Designing a small binder for a Schistosoma Remorin_C protein

The surface this binder covers is mostly helical, a run of nonpolar and aromatic side chains bordered by lysines, arginines and glutamates. It belongs to a Remorin_C domain-containing protein from Schistosoma, and the sequence used may be just one domain. All structures and binding outcomes here were predicted by computer, and none was measured in an assay.

Target sequence: MEDNWKGIKEPLTSTCQEVLGLKKHHHKEWISMKTLDKIKERKNKKAAINNSRTRAEKIQAQAEYIEANKQVKKSIRADKKKYMEELATTVEKAAREGNM

Starting design, an 88-residue minibinder: SNIIAEMPKLIKRIAKRALESGNKRLIISVLALFEILFEHVKELLEFEEDDDDDDDEEEKEEERMIKSIYEALEEAIEILESYLAENS

The two are predicted to dock like this:
């Protein structure tokens, strides 16, 4: 029974195609457009620090940069989490389909 | 617990079940799956966005979780590859 794994192969073939699709879609682009926008906003806030003319203006600009940076990190973390959930779901599906 | 946190255990279980089956084609299929996953996880672990190293607690926890998955995959791939080399 050289090809006895055919029934097993079919479920794993579908799972492999899903993972390949994830790789194709997420290879270098798992970062969302929303996150790219936040990165641009943070860059503008950092420039405002360098353009500040008074100590009070600089302190305010620094506070705004710190908040913008927190939002960037939060957004990246959300993008990573979504991506990891997709990978985990794929692995879980493979285990179920392979009786593993 | 959440699906991401359970990935290392799930990966190890899949590798163990494949090896216990003795089914070479299944082992090859699992290895292929794990190699693809490994590249995705490696990309996530290696990503660095800014120069500021002020990591918060959530960022540190995330890194530990991704690293745990990376290590589980690395070990599972080694074990599966060793089996195939010994049973060629």
């Amino acid at each position: 029974m050289e090809d006895n794994w055919k029934g097993i192969k079919e479920p794993l073939t579908s799972t492999c195609q899903e993972v390949l699709g994830l790789k194709k879609h997420h290879h270098k682009e798992w970062i969302s457009m929303k996150t790219l926008d936040k990165i641009k906003e943070r860059k503008n806030k950092k420039a405002a620090i360098n353009n500040s003319r008074t100590r009070a203006e600089k302190i305010q600009a620094q506070a705004e940069y710190i908040e913008a940076n927190k939002q960037v990190k939060k957004s990246i973390r959300a993008d990573k989490k979504k991506y990891m959930e997709e990978l985990a779901t794929t692995v879980e599906k493979a285990a179920r389909e392979g009786n593993m | 617990s959440n699906i991401i946190a359970e990935m290392p255990k799930l990966i190890k279980r899949i590798a163990k079940r494949a090896l216990e089956s003795g089914n070479k084609r299944l082992i090859i299929s699992v290895l292929a799956l794990f190699e693809i996953l490994f590249e995705h996880v490696k990309e996530l672990l290696e990503f660095e966005e800014d120069d500021d190293d002020d990591d918060d607690e959530e960022e540190k926890e995330e890194e530990r979780m991704i690293k745990s998955i990376y290590e589980a995959l690395e070990e599972a791939i080694e074990i599966l590859e060793s089996y195939l080399a010994e049973n060629s």

The binder had three helices, with an acidic loop between the second and third. In each round, a script made one substitution in the best design so far.

In round 1, with L10->S in place, the binder was predicted to match the starting design. L10, in its first helix, had rested against the target's V91 and E92, while the small, polar serine only grazed V91. The binder's R13 also lost a backbone hydrogen bond to the target's M100, and its L37 lost touch with V91. These contacts were apparently dispensable, but leucine stayed.

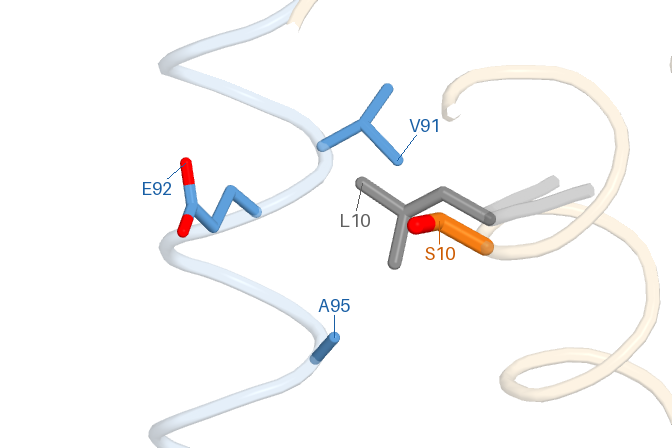
L10->S near the target's V91, E92 and A95, with the old side chain gray, the new one orange and target residues blue. Dashes in these pictures mark polar contacts in a single prediction; the text counts only contacts that most of the models share.

In round 2, I4->L left predicted affinity lower and was dropped. Isoleucine, in the first helix, had touched the target's K81, M84 and E85, but leucine reached only M84. The binder's H40 and E62 also lost packing against the target's L87 and K80, respectively. Leucine branches farther from the backbone than isoleucine, so shape probably mattered here.

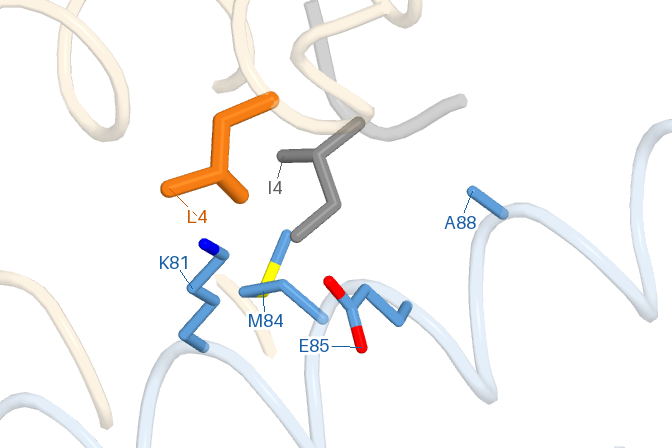
I4->L beside the target's K81, M84, E85 and A88.

Round 3 brought I3->V, probably indistinguishable from the starting design in predicted binding. Next door to I4, the shorter valine kept the target's A88 and traded T89 for E85, while the binder's E59 picked up the target's K73. The exchange seemed even, and I3 remained.

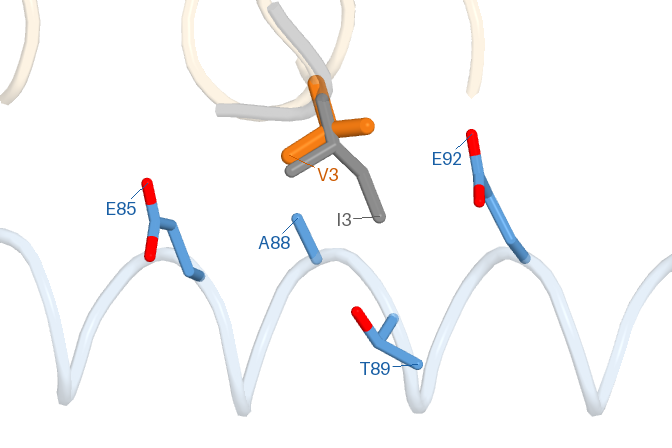
I3->V beside the target's E85, A88, T89 and E92.

Compared with the starting design, round 4's I14->V variant ranked about equally for predicted binding and was not kept. Both side chains reached from the first helix to the target's A95 and M100, suggesting that isoleucine's extra carbon added little.

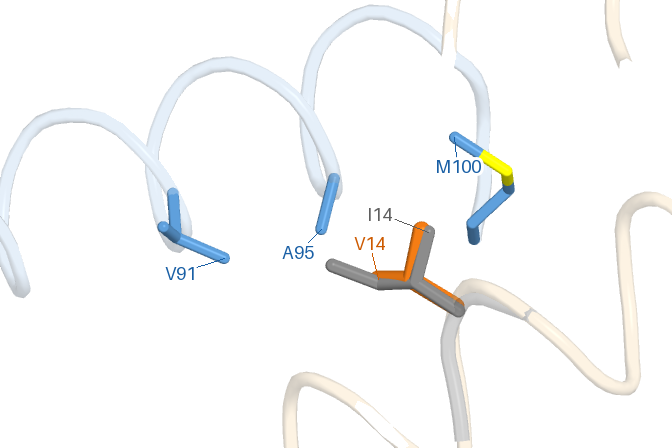
I14->V near the target's V91, A95 and M100.

With L44->N in round 5, the binder was predicted to fall far short of the starting design. L44, in the second helix, had nestled against the target's W30, Y83 and M84. The variant could not be placed reliably, so there were no new contacts to read. A polar amide was probably a poor partner for that greasy patch.

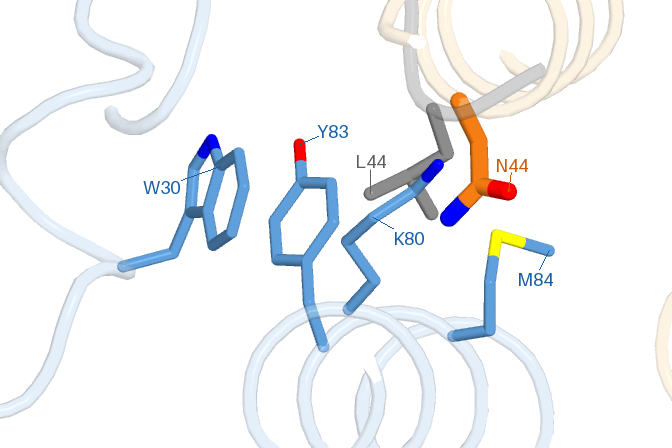
L44->N among the target's W30, K80, Y83 and M84.

In round 6, F47->L left predicted affinity far lower, with no trustworthy model of the complex. F47, in the loop just after the second helix, had lain against the target's W30, I31, I76 and K80. Leucine is also nonpolar, so the missing ingredient may have been the ring's broad, flat face.

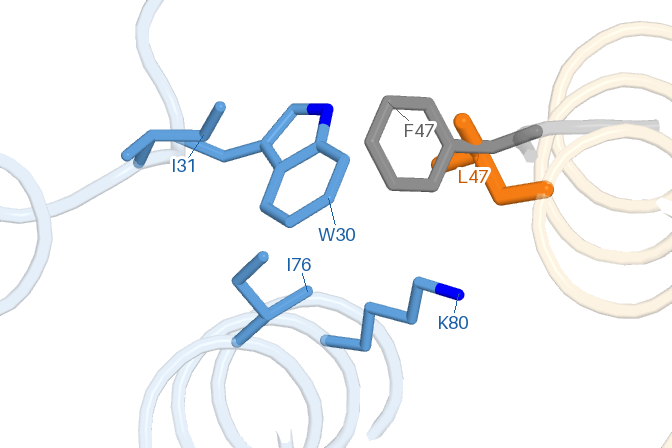
F47->L among the target's W30, I31, I76 and K80.

Round 7 tried F47->M, expected to bind far more loosely than the starting design. Again the binder's position was uncertain. Methionine is long and flexible, but it apparently could not replace a rigid ring between the target's W30 and I76. F47 stayed.

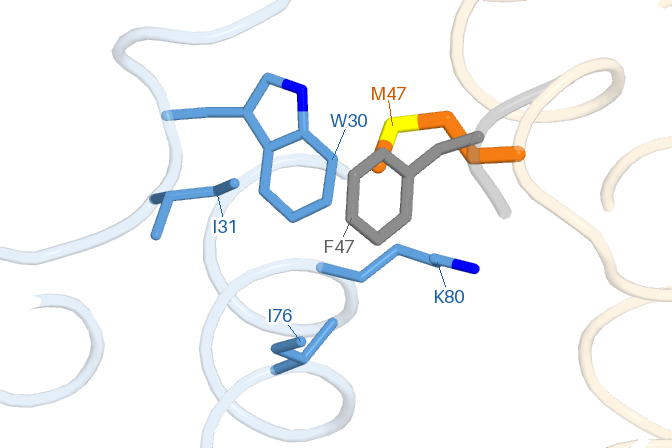
F47->M among the target's W30, I31, I76 and K80.

Set against the starting design, round 8's E58->Q ranked about the same for predicted binding. E58, in the third helix, had formed a salt bridge with the target's R77. Neutral glutamine kept the contact without the charge pairing, perhaps tolerated because the binder's D56 also paired with R77. It was not carried forward.

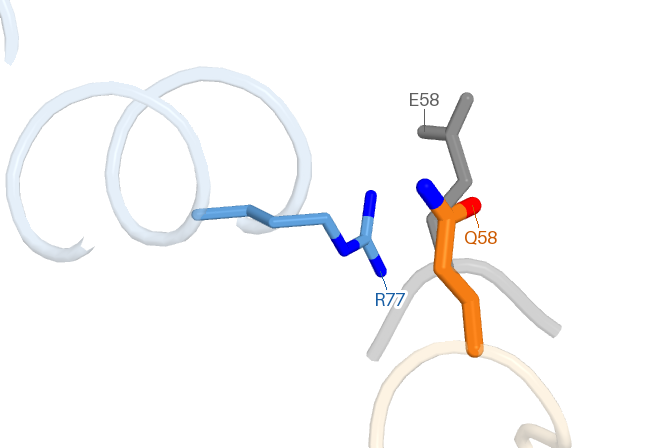
E58->Q beside the target's R77.

With I3->L in round 9, the binder appeared to match the starting design in modelled binding. Leucine held on to the target's A88 and swapped T89 for E92, while the binder's L26 met the target's W5. Position 3 seemed indifferent among these nonpolar shapes, and isoleucine was retained.

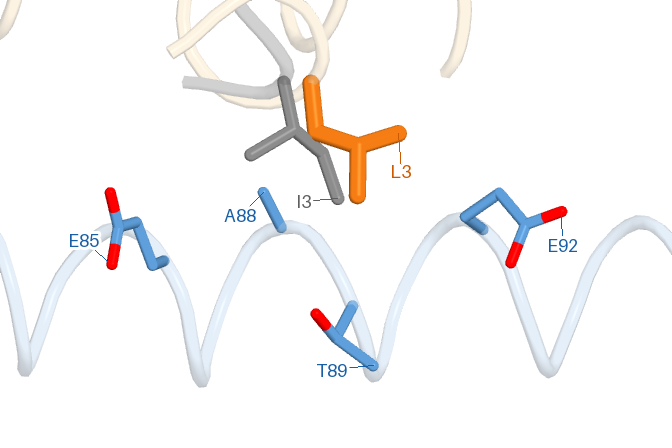
I3->L beside the target's E85, A88, T89 and E92.

In round 10, D54->N seemed to leave computed affinity where it was. Both versions of this loop residue only brushed the target's K73, so the lost charge probably had little to do. The starting design still stood.

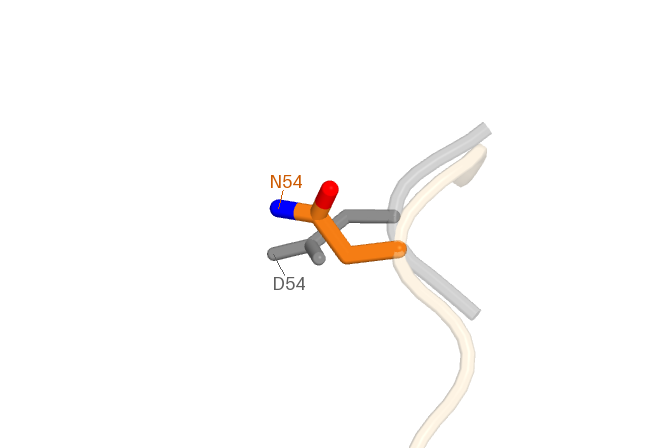
I36's neighbors aside, this view shows D54->N, with no target residue close enough to draw.

Round 11 made I36->L, probably level with the starting design in predicted binding, and it was set aside. Isoleucine, in the second helix, had touched the target's V19, L20 and K23, whereas leucine kept only L20. The contacts do not explain why that cost so little.

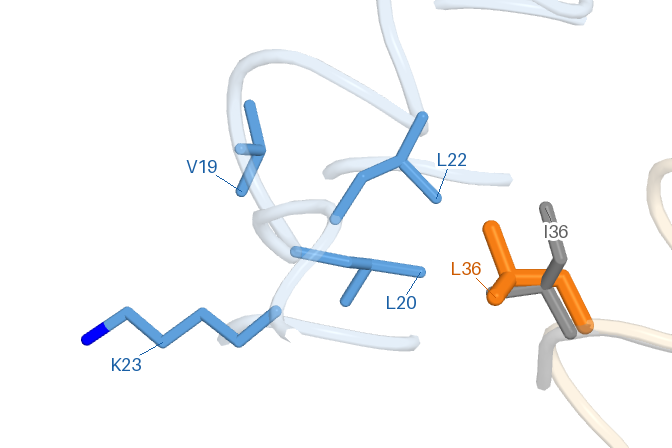
I36->L near the target's V19, L20, L22 and K23.

Next to the starting design, round 12's L44->D ranked far lower for predicted binding and gave no dependable placement. Burying a charge against the target's W30, Y83 and M84 would be costly. Since neutral asparagine had also fared badly, the likelier common cause was the loss of leucine's nonpolar bulk.

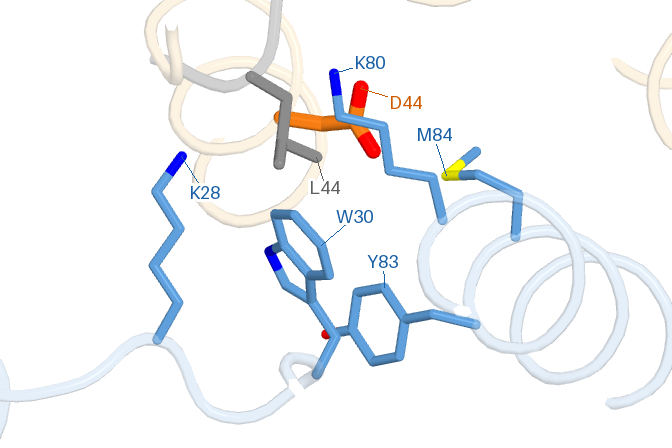
L44->D near the target's K28, W30, K80, Y83 and M84.

With E62->Q in round 13, the binder was predicted to outbind the starting design, and this became the best design so far. E62, in the third helix, had formed a salt bridge with the target's K80. Glutamine gave that up but stayed against K80, reached the target's R77 and hydrogen-bonded to its backbone. Unlike a carboxylate, an amide can donate a hydrogen bond to a backbone carbonyl, which may explain the gain.

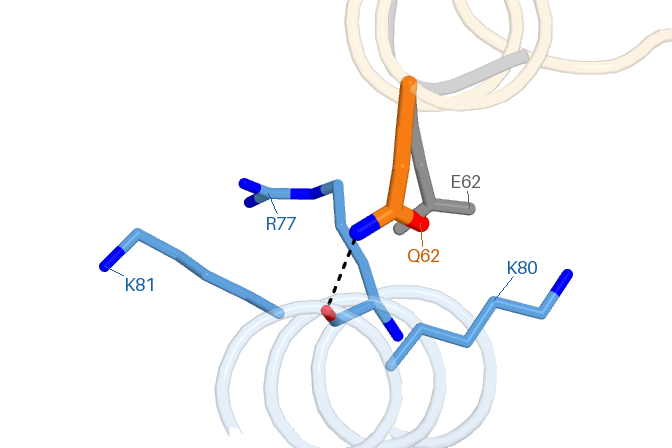
E62->Q beside the target's R77, K80 and K81.

In round 14, E49->D raised predicted affinity above that of the best design so far and was carried forward with Q62. In the loop, E49 had paired with the target's R42 and touched I76. The shorter aspartate did both and added a salt bridge to the target's K73, presumably by holding its charge between the two basic groups. The binder's D51 also gained a backbone hydrogen bond to K73, and its L26 and L33 met the target's L12 and V19, respectively, so the benefit may have been distributed.

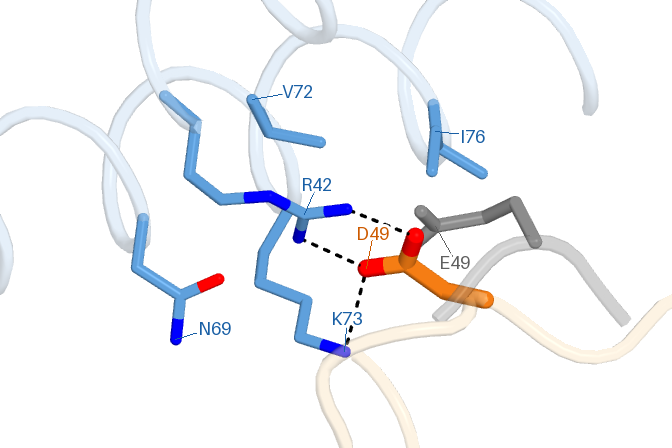
E49->D near the target's R42, N69, V72, K73 and I76.

Round 15 introduced H40->K, probably no different in predicted binding from the best design so far. H40, in the second helix, had touched the target's L22, K23, H26, Y83 and L87, hydrogen-bonding to Y83 and the K23 backbone. Lysine kept only the packing against Y83 and L87 but formed a salt bridge with the target's E29. Elsewhere, the binder's L44 gained a contact while its L26, V30 and L33 lost some. Gains and losses may have cancelled, and histidine stayed.

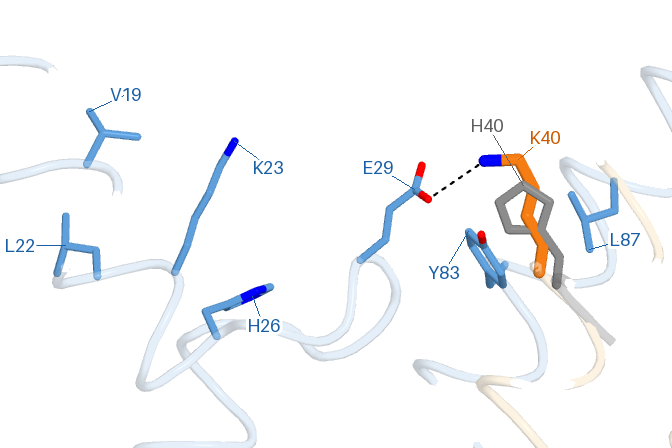
H40->K among the target's V19, L22, K23, H26, E29, Y83 and L87.

Compared with the best design so far, round 16's repeat of F47->M ranked far lower for predicted binding and was discarded. Phenylalanine had covered the target's W30, I31 and I76, while methionine merely skimmed K80. The binder's L44 gained contacts with K80, but its H40 lost the hydrogen bond to the target's K23 backbone and its I69 left the target's M84. Q62 and D49 evidently could not make up for the ring.

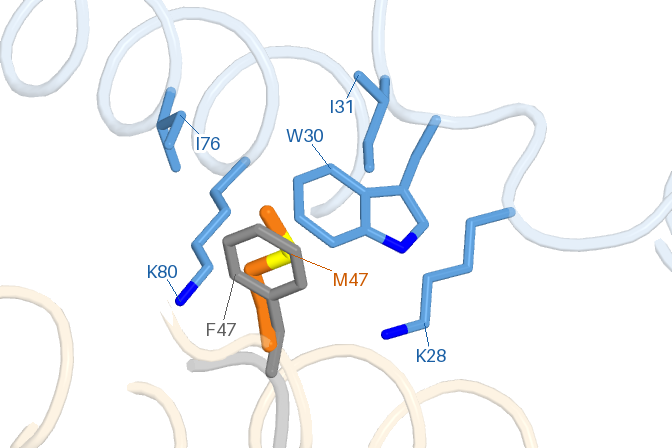
F47->M near the target's K28, W30, I31, I76 and K80.

The best design overall carried E62->Q + E49->D. It was predicted to bind far better than the start, with a confidently modelled interface.

Final design: SNIIAEMPKLIKRIAKRALESGNKRLIISVLALFEILFEHVKELLEFEDDDDDDDDEEEKEQERMIKSIYEALEEAIEILESYLAENS

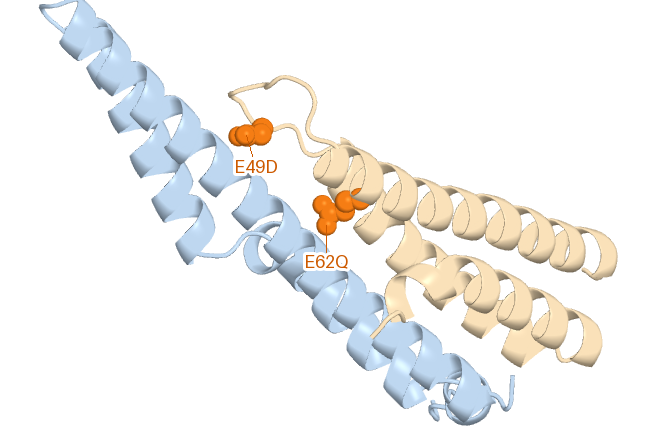
The final complex, with the target pale blue, the binder pale orange and the side chains that differ from the start as orange spheres.

For this target, the predictions favor a nonpolar anchor: the binder's F47 ring against the target's W30, I31 and I76, and its L44 against W30, Y83 and M84. They also prefer isoleucine at binder position 4, facing the target's K81, M84 and E85. Along the basic edge, they favor a short acid at position 49 to bridge the target's R42 and K73, and a neutral amide at 62 to reach the backbone of its R77.

Binder positions 3, 10, 14, 36, 40, 54 and 58 tolerated the substitutions tried, with no clear predicted gain. The changes the predictions argue against are leucine at 4, small polar or acidic side chains at 44, and leucine or methionine in place of the ring at 47.